# Nanobody substitutions against a Bradyrhizobium Rap1a domain protein

The target is a Rap1a immunity protein domain-containing protein from Bradyrhizobium sp.

Target sequence: MAACVIPVGPVRAEVHSPNPSDLRDEFVHQCVPQMAGRWARPEMVCGCLYDRAVAGVEDNDLRHAVLRGISETGVPTIESDWVPPSKRSEIGATFTKIARPTLQCMFAPSS

Starting nanobody, numbered sequentially: DVQLQASGGGSVQAGGSLRLSCVASQNISRFIVLGWYRQVPGSQRERVALIFFGATAYAGSVEGRFTISRDNAKNSIYLQMNNLKPEDSAVYYCRADSKDSYWGQGTQVTVSS

Predicted complex (target, then binder):
């Protein structure tokens, strides 16, 4: 864990807020093992999926849930308890929004 | 545990058509990504067609000729293959992905010129 260019969080001295490039790298690291054996160039698929989710899902809670599903299972699935109750009705619309970009990444990831 | 049974392969002349079927032992609505893959001996399995939440995608070599579809009532996934070419000859596998992933056993497609 990169230590000390990071702001200290309000709860404990050990809490760090990673910068955006660290979040992408961490996601890819967790995502690649889920893609092994499924897709050619799993690093590129994972990076593509991250970038499409950041660009396409405006809501932070829904975006985090999409990324969590991918990193844990290799597919963009969302358990409803990952999402605040007030946003659960938007899960279907979120999947509709990312459906085509997700498939594009899985067939032909771009940089 | 889910089992996928692929069928519909066979021998056909170039320009012909085949329809592959894949029947699941459980409700396919539980899966997130459904697809067809193919493999020629000595090569890795390659993606042919995927379906996810109403969207479809195809390998460039088959776009316009192949159509993936699903029928939730019959727990089935289909691949309609039109204008077949000798390079489409392969073993075709269906695959279903969720938290867990499952493969069908494969069905041979042979296209002669």
């Amino acid at each position: 864990m990169a230590a000390c260019v990071i702001p200290v969080g309000p709860v404990r001295a050990e809490v760090h807020s990673p910068n955006p490039s660290d979040l992408r790298d961490e996601f890819v690291h967790q995502c690649v093992p889920q893609m092994a054996g499924r897709w050619a160039r799993p690093e590129m698929v994972c990076g593509c999926l991250y970038d499409r989710a950041v660009a396409g899902v405006e809501d932070n809670d829904l975006r985090h849930a999409v990324l969590r599903g991918i990193s844990e299972t290799g597919v963009p699935t969302i358990e409803s308890d990952w999402v605040p109750p007030s946003k659960r009705s938007e899960i279907g619309a979120t999947f509709t929004k990312i459906a085509r970009p997700t498939l594009q990444c899985m067939f032909a990831p771009s940089s | 545990d889910v089992q996928l049974q692929a069928s519909g392969g066979g021998s056909v002349q170039a320009g012909g058509s085949l329809r592959l079927s894949c029947v699941a032992s459980q409700n396919i609505s539980r899966f997130i990504v459904l697809g067809w893959y193919r493999q020629v001996p000595g090569s890795q399995r390659e993606r042919v067609a995927l379906i996810f939440f109403g969207a479809t995608a195809y390998a460039g070599s088959v776009e316009g000729r192949f159509t993936i579809s699903r029928d939730n009532a019959k727990n089935s996934i289909y691949l309609q293959m039109n204008n077949l070419k000798p390079e489409d000859s392969a073993v075709y596998y269906c695959r279903a992905d969720s938290k867990d992933s499952y493969w069908g056993q494969g069905t041979q497609v042979t296209v002669s010129s």

Nothing here has been assayed; all structures and effects on binding are computed predictions.

## CDR3 and CDR1 at the target's loops

The starting nanobody is our reference, and the first variant makes two CDR3 substitutions, S98Y and S101D. Binder Ser98 grazes target Arg38, Thr73 and Val75, while binder Ser101 hydrogen-bonds to that arginine. The modelled interface is plausibly less stable. Tyr98 rests against target Thr73, Val75 and Thr77, and Asp101 forms a salt bridge with target Arg38. Contacts lost by binder Ile32 and Phe53 may offset those gains.

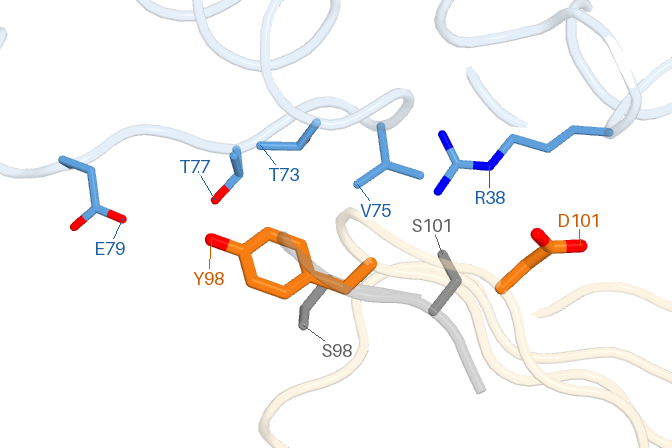
S98Y and S101D near target Arg38, Thr73, Val75 and Thr77, with old side chains gray, new ones orange and target residues blue. Throughout, dashed lines are the polar contacts of just the one model drawn; the text counts only contacts that most of the models share.

V33E replaces a CDR1 valine lying against target Val75. The complex is predicted to be far looser than with the reference. No reliable pose emerges, but burying a carboxylate against a nonpolar side chain would probably be costly.

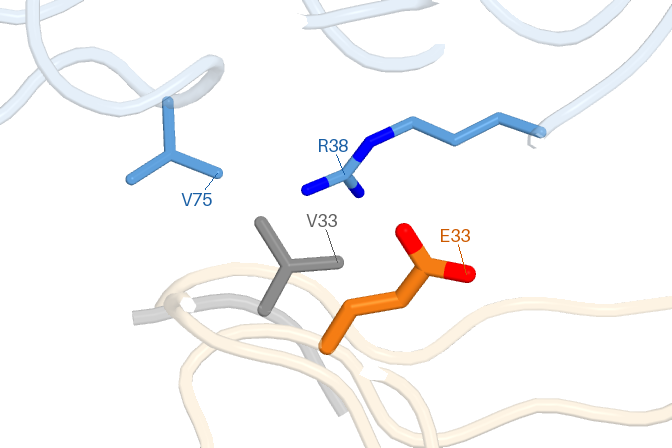
V33E beside target Arg38 and Val75.

## CDR2 and the helical face

F53I comes paired with R95L. In the binder, Phe53 covers target Gly92, Phe95 and Thr96, and Arg95 sits near the like charge of target Arg38. This variant is expected to bind much more weakly than the reference. Without a dependable structure, the loss cannot be divided between the substitutions.

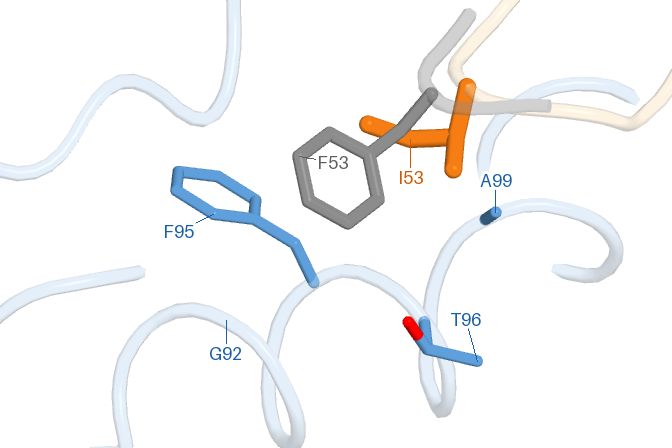
F53I with target Gly92, Phe95, Thr96 and Ala99.

Y58W enlarges a CDR2 tyrosine that only brushes target Phe107. Versus the reference, this variant is predicted to be the weaker binder. Tryptophan makes the same marginal contact, and the contacts do not explain the decline.

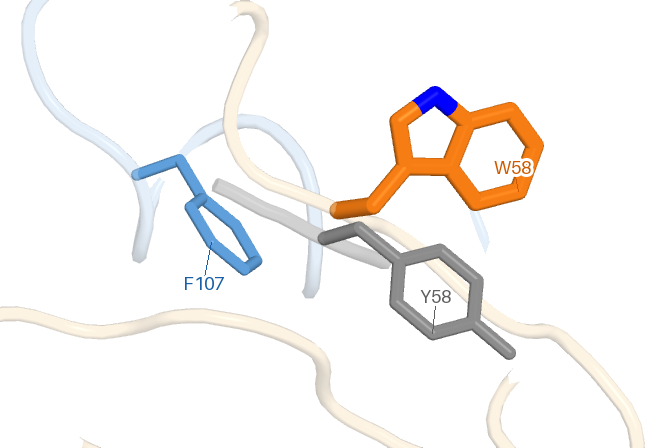
Y58W next to target Phe107.

L50I reshapes a CDR2 leucine nestled among target Trp39, Leu103, Met106 and Phe107. This sequence is predicted to bind far more loosely than the reference. Its placement is uncertain, but since the two residues are isomers, branching nearer the backbone may be the problem.

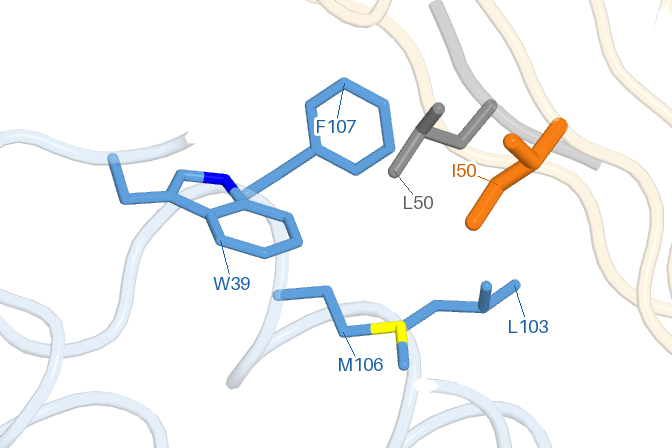
L50I among target Trp39, Leu103, Met106 and Phe107.

F53I now appears alone, removing the ring over target Gly92, Phe95 and Thr96. The modelled interface is plausibly less stable than the reference's. Ile53 retains only target Phe95, suggesting that a flat ring better covers the helix beside the glycine. The larger drop with R95L included hints that leucine is harmful in that pairing.

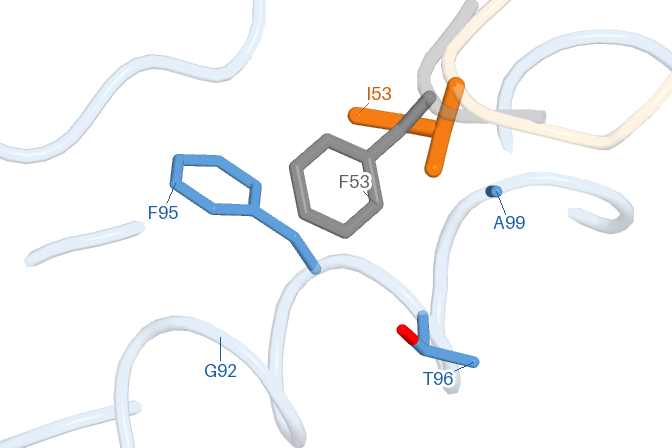
F53I facing target Gly92, Phe95 and Thr96.

A55S adds a hydroxyl to a CDR2 alanine touching target Ala99. The complex is expected to be looser than with the reference. Serine keeps that contact, although its hydroxyl may be poorly satisfied against a methyl group. Elsewhere, a few contacts form, but binder Asp97 loses its salt bridge to target Arg38.

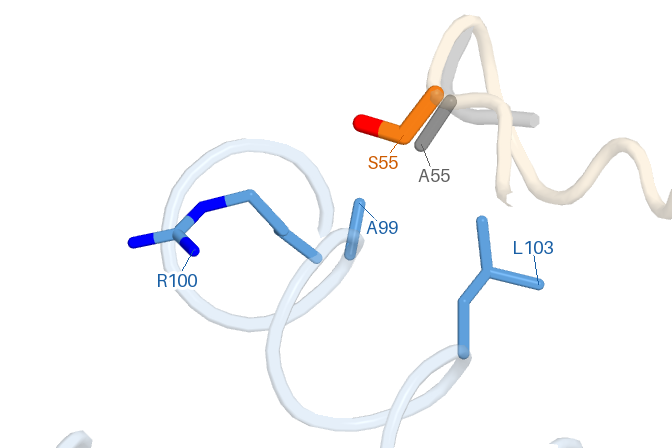
A55S near target Ala99, Arg100 and Leu103.

L50W and A57G alter two binder residues sharing target Leu103 and Phe107, with the leucine also reaching target Trp39 and Met106. The variant is predicted to show much weaker binding than the reference. There is no trustworthy pose to inspect, though tryptophan may be too bulky here.

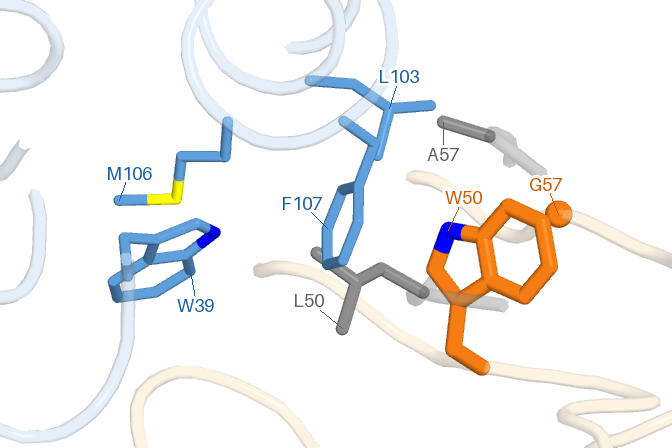
L50W and A57G with target Trp39, Leu103, Met106 and Phe107.

L50F and F53Y change that same leucine and the ring over target Gly92, Phe95 and Thr96. Versus the reference, this is computed to be about as good a binder, and it is not adopted. Phe50 keeps target Trp39 and Phe107, while Tyr53 keeps target Phe95. Aromatic packing may compensate for the narrower coverage.

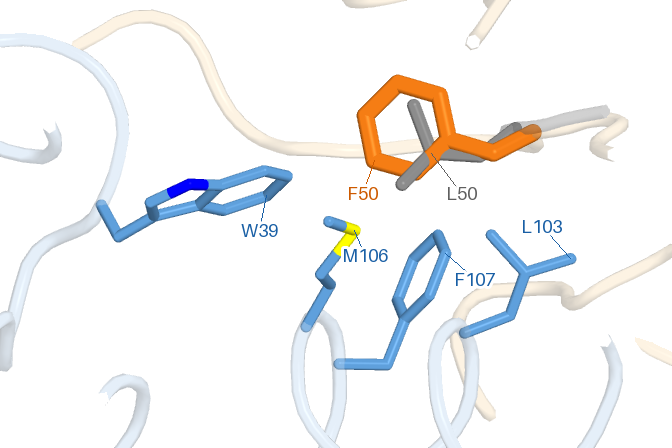
L50F among target Trp39, Leu103, Met106 and Phe107.

## CDR3 together with the CDR2 patch

A57G returns alongside D97N. Binder Ala57 touches target Leu103 and Phe107, and binder Asp97 pairs with target Arg38. This sequence is predicted to bind more tightly and becomes the reference. Gly57 scarcely reaches its old partners, while Asn97 settles against target Val75. Binder Arg47, Ala59 and Lys99 gain contacts with target Met106, Phe107 and Glu79, respectively, as some others disappear. The nanobody may seat better overall, but neither substitution can be credited alone.

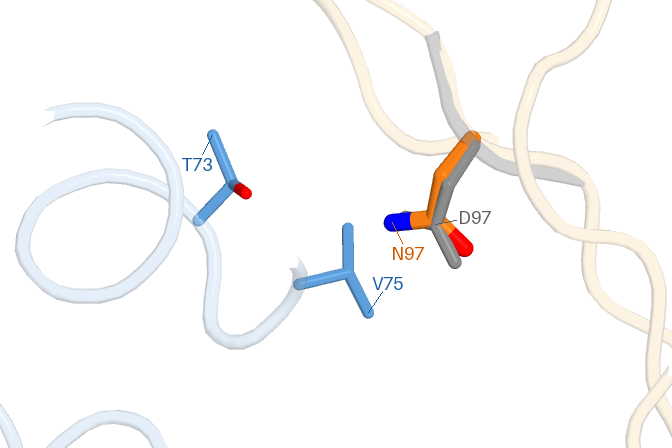
D97N near target Thr73 and Val75, with the old binder superimposed on the new pose.

On that background, L50A trims the leucine now touching target Leu103 and Phe107, and S98F replaces a serine skimming target Thr77 and Glu79. The modelled interface is plausibly far less stable. Ala50 keeps only target Phe107, and Phe98 hardly meets target Thr77. A gap left by the leucine is a reasonable suspect, though S98F may contribute.

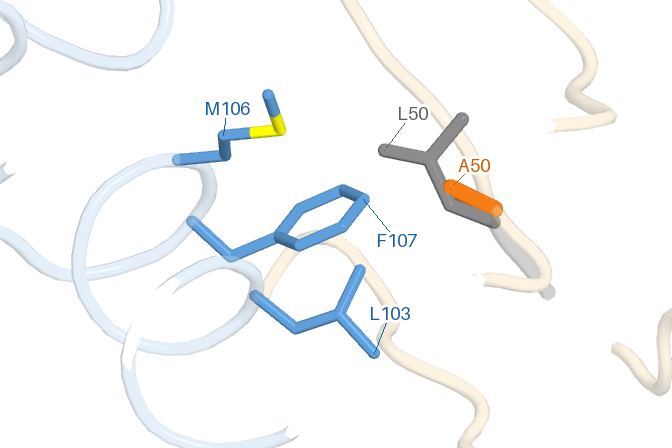
L50A opposite target Leu103, Met106 and Phe107.

L50F changes that leucine again, while K99E reverses the charge of a binder lysine that contacts target Glu79 and hydrogen-bonds to it through the backbone. The complex is predicted to be looser than with the reference. The nanobody docks differently, with Phe50 on target Gln30 and Glu99 forming a salt bridge to target Arg63 and a hydrogen bond to target His64. Repulsion from target Glu79 may disfavor the previous arrangement.

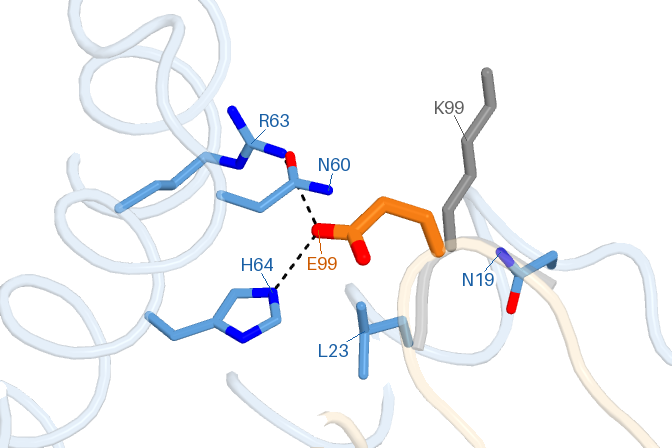
K99E near target Asn60, Arg63 and His64, with the old binder superimposed on the new pose.

## Around target Leu103 and Phe107

A55S is tried again, now that the alanine only grazes target Ala99, Arg100 and Leu103. The variant is expected to bind more weakly than the reference. Serine's contacts are just as faint and offer no explanation, though partly shielding a hydroxyl from water could cost something in both backgrounds.

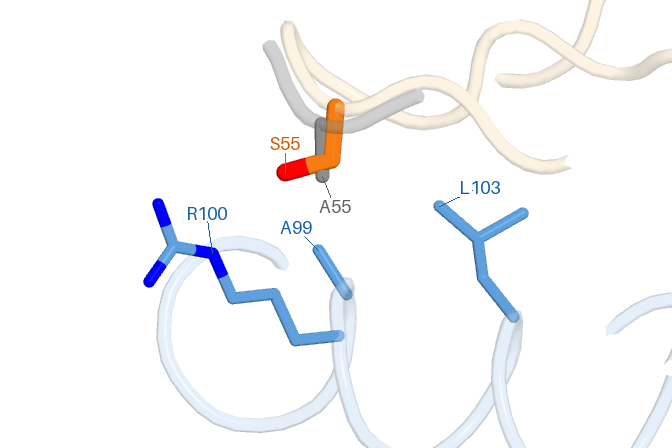
A55S alongside target Ala99, Arg100 and Leu103.

A59V enlarges a CDR2 alanine resting on target Phe107. Versus the reference, it is predicted to be the weaker binder. Valine finds no additional partner, so its branches may merely crowd a spot suited to a methyl group.

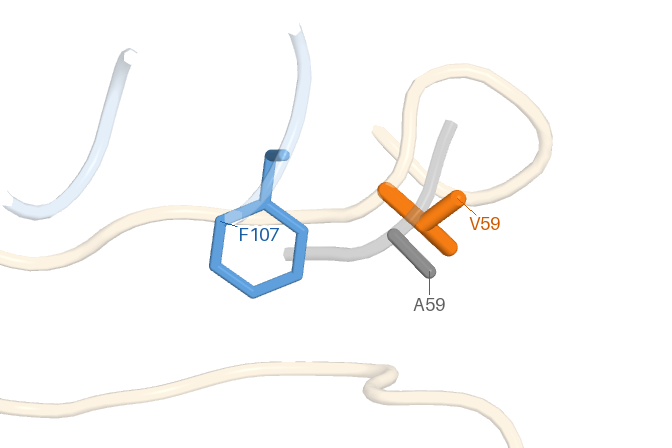
A59V beside target Phe107.

F52L replaces the CDR2 ring surrounded by target Pro76, Phe95, Ile98, Ala99, Thr102 and Leu103, while G57A restores a methyl where glycine makes little contact. This sequence is expected to bind more loosely than the reference. The pose shifts, and Leu52 misses target Phe95 and Ile98, although Ala57 regains target Leu103 and Phe107. Leucine may underfill the pocket, but its effect is not isolated.

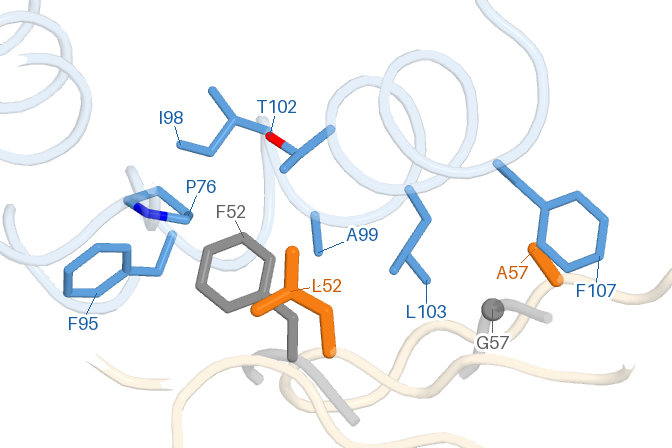
F52L and G57A with target Pro76, Phe95, Ile98, Leu103 and Phe107.

## CDR1 and the base of CDR3

I32L moves the branch point of a CDR1 residue that now touches target Phe95. The modelled interface is plausibly more stable, and I32L joins the reference. Leucine keeps that contact and adds target Thr77, so its shape may better bridge helix and loop.

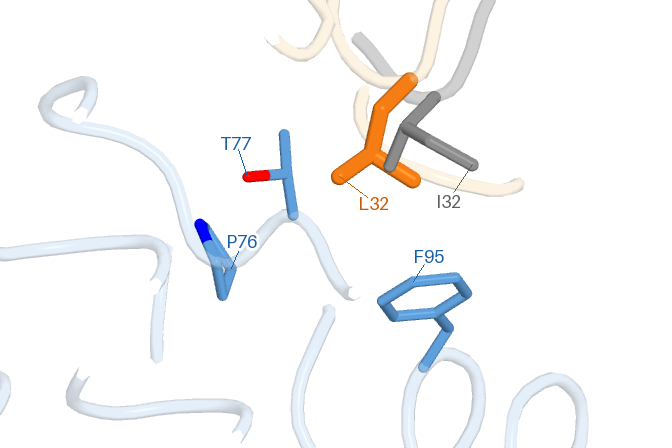
I32L near target Pro76, Thr77 and Phe95.

R95N replaces a CDR3 arginine that barely reaches target Ala36. The complex is predicted to be tighter than with the reference, and the substitution is kept. Asn95 only brushes target Thr73, but binder Arg47 gains a hydrogen bond to that residue's backbone. Binder Asn97 trades its contact with target Val75 for a hydrogen bond to target Ser71, and binder Phe52 picks up the valine. The benefit seems indirect, with a smaller, neutral, polar residue perhaps letting the target's loop approach.

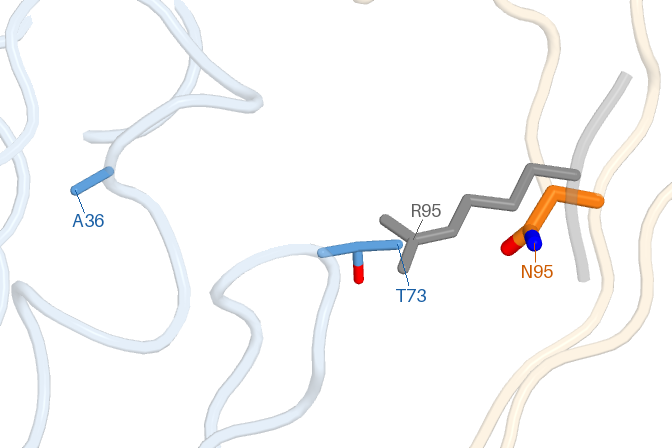
R95N with target Ala36 and Thr73.

## The whole interface

The best design carries I32L, A57G, R95N and D97N. It is predicted to bind far better than the starting nanobody, with a confidently modelled interface.

Final sequence: DVQLQASGGGSVQAGGSLRLSCVASQNISRFLVLGWYRQVPGSQRERVALIFFGATGYAGSVEGRFTISRDNAKNSIYLQMNNLKPEDSAVYYCNANSKDSYWGQGTQVTVSS

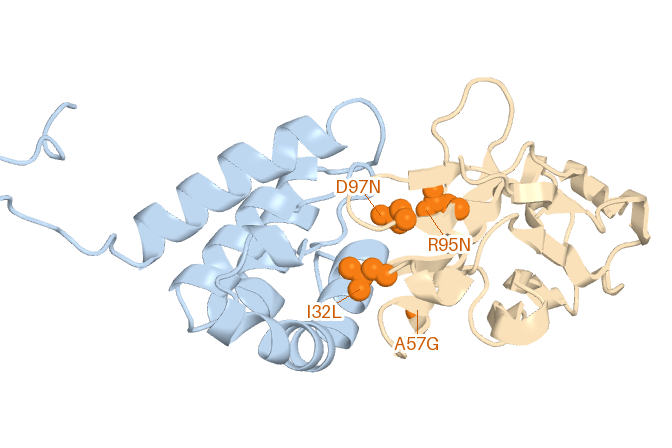
The final complex, with the target pale blue, the binder pale orange and side chains that differ from the start as orange spheres.

The predictions favor a closely fitted hydrophobic CDR2 against the target's helical face. That means phenylalanines at binder positions 52 and 53 around target Phe95, leucine at 50 against target Leu103 and Phe107, and small alanines at 55 and 59. In CDR1, they favor Leu32 and nonpolar Val33, while framework Arg47 lies across target Trp39, Met106 and Phe107.

Toward the target's loop around Ser71 and Thr73, they favor neutral hydrogen-bonding side chains: binder Asn95 and Asn97, the latter introduced together with Gly57.

On the binder, they disfavor glutamate at 33, serine at 55, added bulk at 58 or 59, and most replacements of Leu50, where phenylalanine breaks even in only one pairing. A salt bridge alone is a poor guide here, since both variants that gain one are predicted to bind more weakly.